User: The target is a DUF4248 domain-containing protein from Bacteroidaceae.

Target sequence: MFDGLPEKGYICIKTKRTYMENFQIRSYGKSELALCYSPDITESAARRKLMRWIDRKPGLMGAMRAAGYNELSHTFLPLEVKLIVEALGEP

Starting antibody Fv, numbered sequentially along each chain: VH: QVQLVQSGAEVKKPGSSVKVSCKASGYTFSKSNIHWVRQAPGQGLEWMGIIIPLVDKTYYNQRFKGRVTITADESTSTAYMELSSLRSEDTAVYYCARSNWMDLYIDYWGQGTLVTVSS VL: DIVMTQTPLSLSVTPGQPASISCRSSQSLLHNNGDNYGHWYLQKPGQSPQLLIYKASDRFSGVPDRFSGSGSGTDFTLKISRVEAEDVGVYYCMQLIQSPATFGQGTKLEIK

Expert: Every structure and effect discussed here is a model's prediction, untested by experiment.

User: What does heavy Asp103→Met do as a first step?

Expert: It is predicted to weaken binding. This CDR-H3 aspartate only grazes target Pro58, yet with methionine the antibody cannot be placed reliably. So faint a contact does not explain the loss.

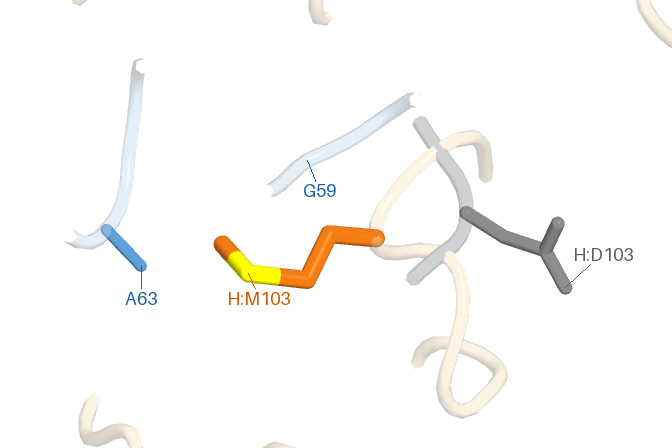
Heavy Asp103→Met overlaid on the earlier pose near target Gly59 and Ala63, with the old side chain gray, the new one orange and target residues blue. Only one of the repeated predictions is pictured each time, with dashes for its possible hydrogen bonds; some don't hold up in repeat predictions, and the text doesn't count them.

User: And heavy Trp101→His, in the same loop?

Expert: Predicted affinity falls. Tryptophan lies against target Leu60, Leu83, Glu86 and Ala87, while histidine leaves the binding mode uncertain. A polar ring may suit this largely nonpolar helical patch poorly.

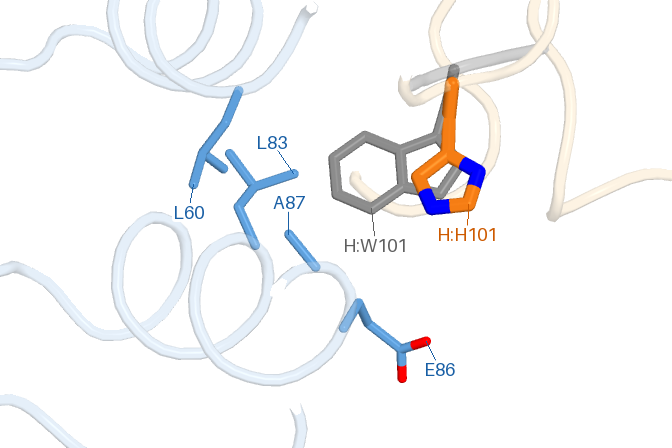
Heavy Trp101→His overlaid on the earlier pose, with target Leu60, Leu83, Glu86 and Ala87.

User: What about heavy Leu104→Tyr?

Expert: This is predicted to destabilize the complex, so the starting sequence remains the working design. The CDR-H3 leucine rests on Pro58 in a target loop. Tyrosine yields no dependable placement, perhaps because its ring is too bulky there.

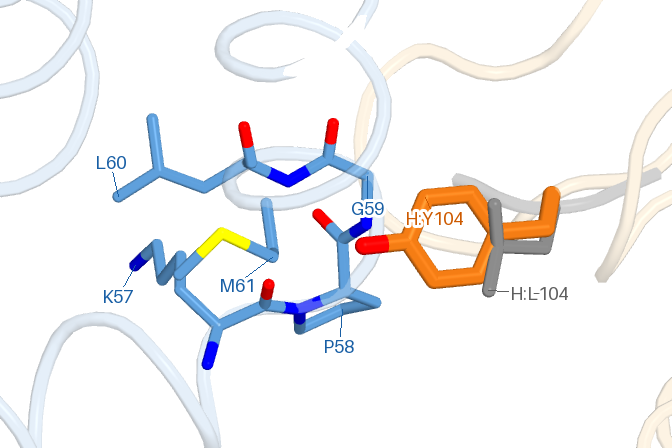
Heavy Leu104→Tyr superimposed on the earlier pose beside target Lys57 through Met61.

User: How does heavy Trp101→Leu fare?

Expert: Predicted affinity rises sharply, and this becomes the working design. Of tryptophan's target partners, leucine keeps only Glu86, but heavy Met102 now reaches target Lys57 and Leu60, and heavy Lys57 meets target Ala67. A smaller side chain that is also nonpolar, unlike histidine, may let the surrounding residues settle closer.

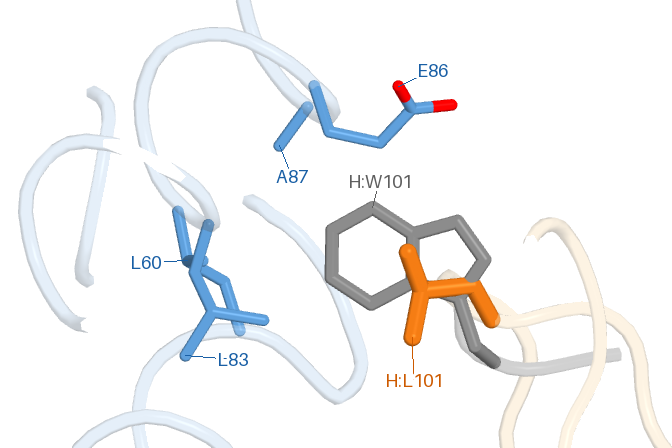
Heavy Trp101→Leu among target Leu60, Leu83, Glu86 and Ala87.

User: What happens with light Asn33→Tyr?

Expert: It is predicted to diminish binding greatly. The CDR-L1 asparagine sits against target Arg56, and with tyrosine no trustworthy arrangement emerges. There may be too little room for a large ring.

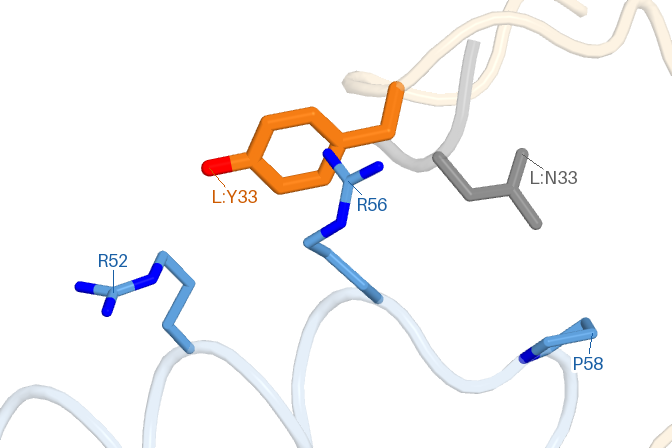
Light Asn33→Tyr laid over the earlier pose near target Arg52, Arg56 and Pro58.

User: And heavy Lys57→Val, in CDR-H2?

Expert: This substitution is predicted to strengthen binding, and it joins heavy Leu101 in the working design. Both side chains touch target Ala66 and Ala67, so the contacts alone do not explain the gain. Plausibly, compact, nonpolar valine matches these helical alanines better than a long, charged lysine.

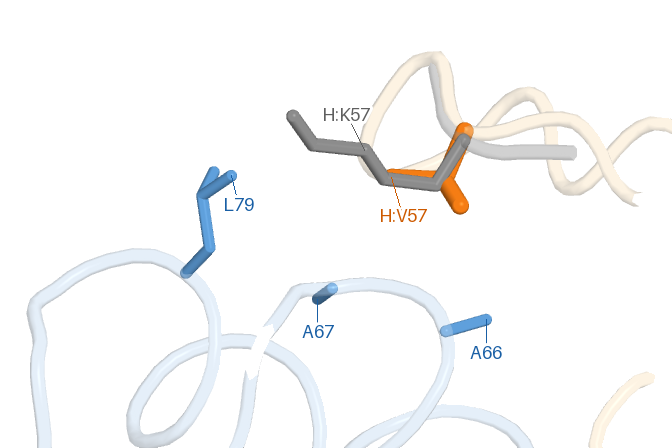
Heavy Lys57→Val beside target Ala66, Ala67 and Leu79.

User: What does heavy Leu104→Gly do?

Expert: Predicted affinity falls steeply. In the working design, leucine covers target Pro58 and Gly59. Glycine removes that side chain, and the antibody's position becomes doubtful. Together with the tyrosine result, this suggests a need for moderate nonpolar bulk.

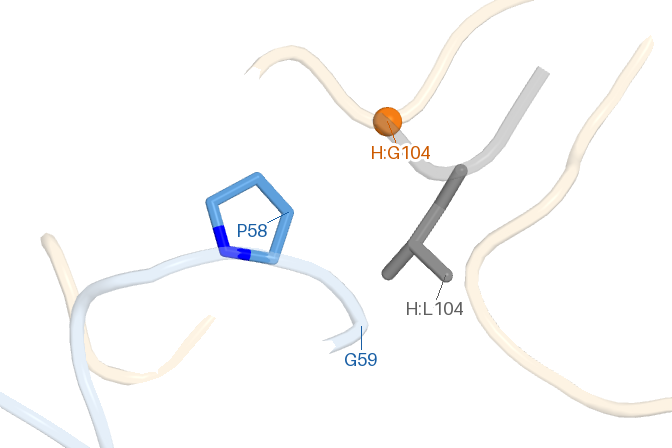
Heavy Leu104→Gly next to target Pro58 and Gly59.

User: How about light Asn33→Asp?

Expert: In this working design, it is predicted to weaken binding severely. Asparagine leans on target Arg56 and hydrogen-bonds to its backbone, whereas the aspartate variant has no reliable placement. Aspartate's side chain cannot donate a hydrogen bond, which may matter more here than any attraction to arginine.

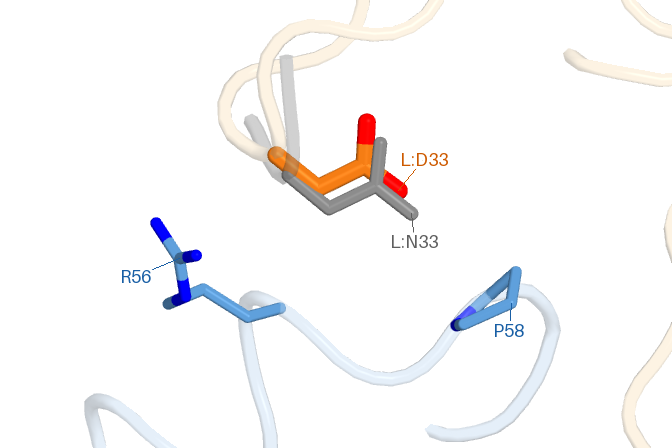
Light Asn33→Asp overlaid on the earlier pose beside target Arg56 and Pro58.

User: What follows from heavy Val55→Met?

Expert: The step is predicted to destabilize the complex markedly. This CDR-H2 valine nestles against Leu79 and Leu83 on a target helix. Methionine is also nonpolar but leaves the docking uncertain, suggesting that a short, branched shape matters.

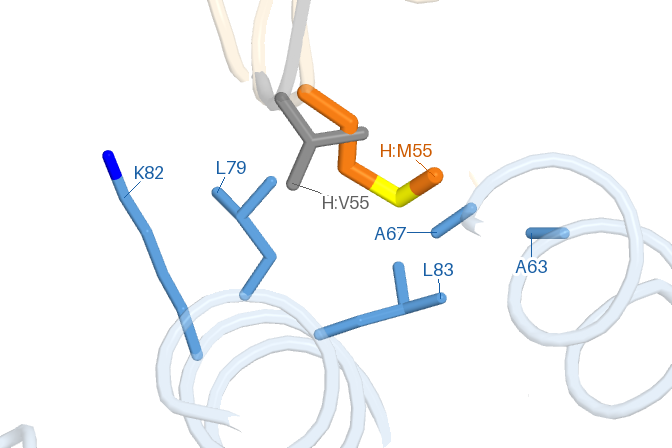
Heavy Val55→Met with target Ala63, Ala67, Leu79, Lys82 and Leu83.

User: And light Tyr37→Phe, in CDR-L1?

Expert: Predicted affinity is essentially unchanged, and the working design keeps tyrosine. Either ring rests against target Pro58, so the hydroxyl appears dispensable.

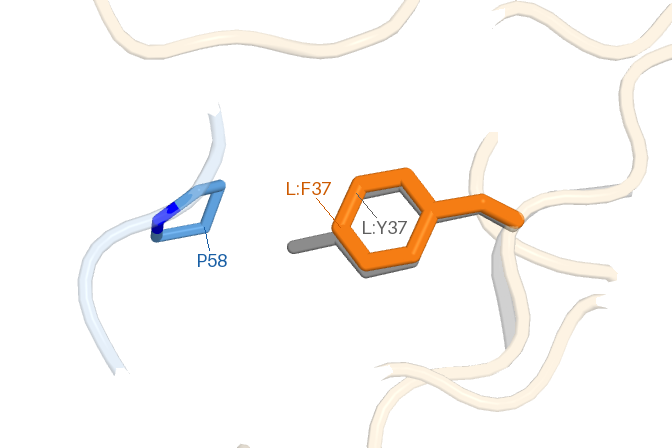
Light Tyr37→Phe beside target Pro58.

User: What about light His31→Val?

Expert: It is predicted to diminish binding substantially. The CDR-L1 histidine lies along target Arg56, and with valine the complex is poorly defined. A flat ring may offer the arginine a surface that a short, branched side chain cannot.

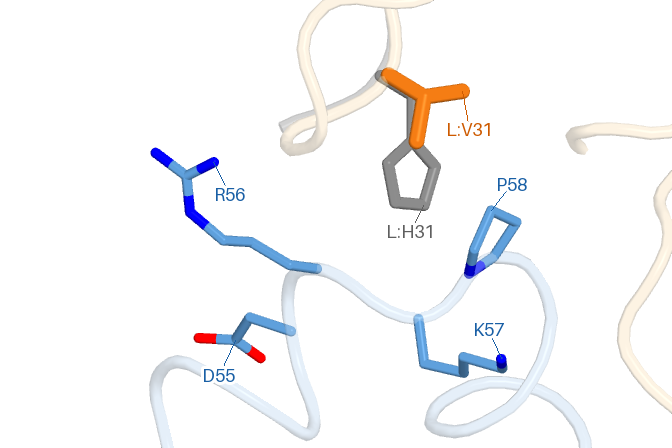
Light His31→Val near target Asp55, Arg56, Lys57 and Pro58.

User: How does light Tyr37→Ile compare with the working design?

Expert: Predicted affinity falls far below it. Tyrosine touches target Pro58, but isoleucine makes no consistent target contact, and the antibody shifts. Since phenylalanine is tolerated, the likely requirement is an aromatic face against the proline.

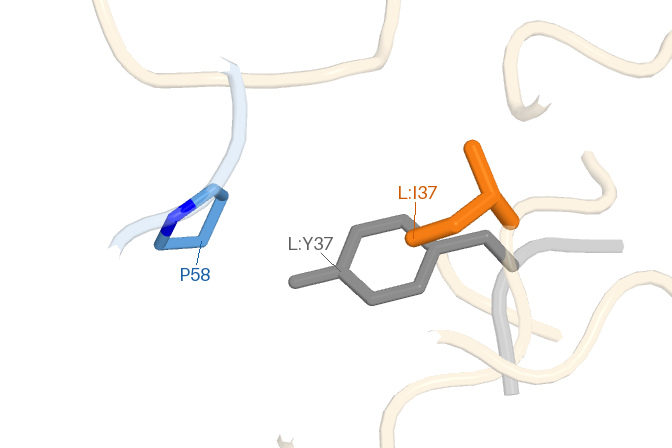
Light Tyr37→Ile next to target Pro58.

User: And light His31→Lys?

Expert: This is predicted to weaken binding greatly, so histidine stays. Its contact with target Arg56 gives way to an uncertain arrangement. Charge repulsion could contribute, but neutral valine also fares badly, making loss of the histidine ring the simpler inference.

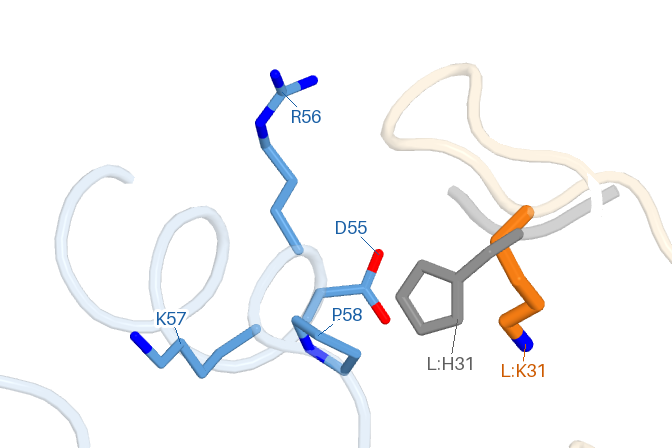
Light His31→Lys superimposed on the earlier pose near target Asp55 through Pro58.

User: What does heavy Met102→Phe do?

Expert: It is predicted to boost binding and enters the working design. At this CDR-H3 position, phenylalanine keeps methionine's contacts with target Lys57, Leu60 and Ala87 and adds target Glu86. The broad, rigid ring probably fills the space between the target's loop and helices more fully.

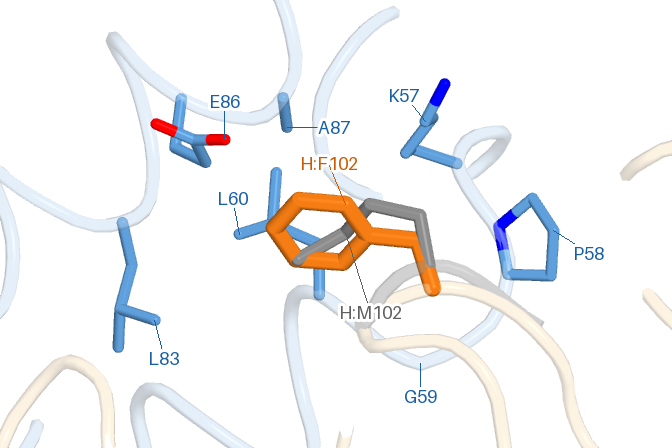
Heavy Met102→Phe among target residues including Lys57, Leu60, Glu86 and Ala87.

User: With heavy Phe102 present, what does light Asn33→Asp do?

Expert: Predicted affinity holds about level, and asparagine is retained. Here asparagine touches target Arg56 without the backbone hydrogen bond. Aspartate only brushes target Arg56 and Pro58, while heavy Val55 gains contact with target Lys82. The substitution may cost less than before because there is no such bond to lose, or because heavy Phe102 steadies the interface.

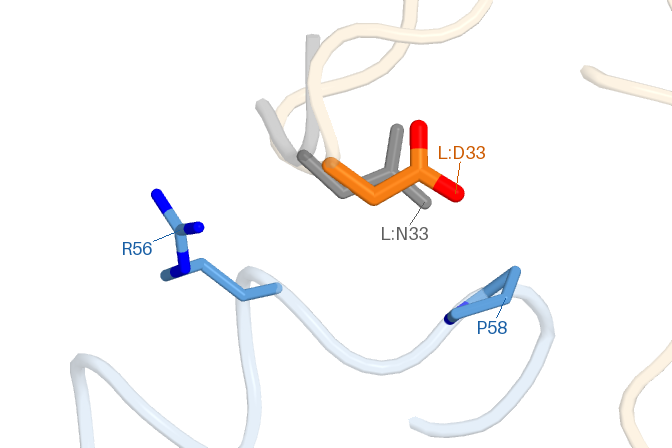
Light Asn33→Asp beside target Arg56 and Pro58.

User: Which design ranks highest overall?

Expert: The one carrying heavy Lys57→Val, Trp101→Leu and Met102→Phe, with the light chain unchanged. Its predicted affinity is far above that of the start, and its interface is modelled with confidence.

Its sequence: VH: QVQLVQSGAEVKKPGSSVKVSCKASGYTFSKSNIHWVRQAPGQGLEWMGIIIPLVDVTYYNQRFKGRVTITADESTSTAYMELSSLRSEDTAVYYCARSNLFDLYIDYWGQGTLVTVSS VL: DIVMTQTPLSLSVTPGQPASISCRSSQSLLHNNGDNYGHWYLQKPGQSPQLLIYKASDRFSGVPDRFSGSGSGTDFTLKISRVEAEDVGVYYCMQLIQSPATFGQGTKLEIK

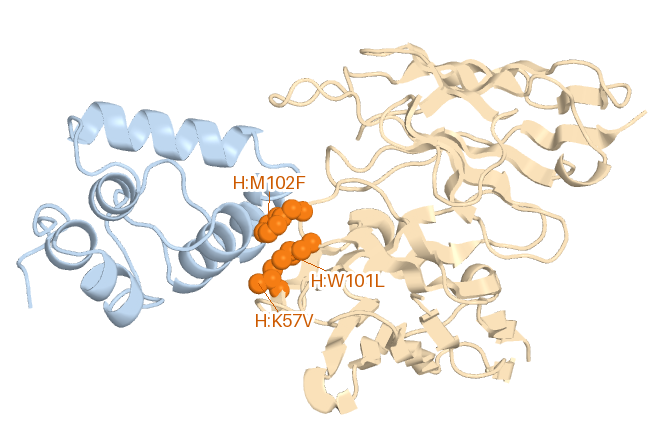
The whole final complex, with the target pale blue, the antibody pale orange and the substituted heavy Val57, Leu101 and Phe102 as orange spheres.

User: What does this target want from a binder?

Expert: The predictions favor closely fitted nonpolar side chains along its helices. In CDR-H2, heavy Val55 meets target Leu79 and Leu83, and heavy Val57 meets target Ala66 and Ala67. In CDR-H3, they favor medium-sized heavy Leu101 by target Glu86, with aromatic heavy Phe102 spanning target Lys57, Leu60, Glu86 and Ala87.

Other modelled contacts come from positions never varied. Heavy Lys31 forms a salt bridge with target Glu86, heavy Ile52 touches target Ala63, and the backbone of heavy Leu54 hydrogen-bonds to target Lys82.

Around target Pro58, the preference is for leucine at heavy 104 and an aromatic ring at light 37. Target Arg56 is best served by light His31 and a small polar residue at light 33, where asparagine is safer than aspartate.

The predictions disfavor tryptophan or histidine at heavy 101, lysine at heavy 57, methionine in place of heavy Val55 or Asp103, and glycine or tyrosine at heavy 104. On the light chain, they argue against valine or lysine at 31, tyrosine at 33 and isoleucine at 37.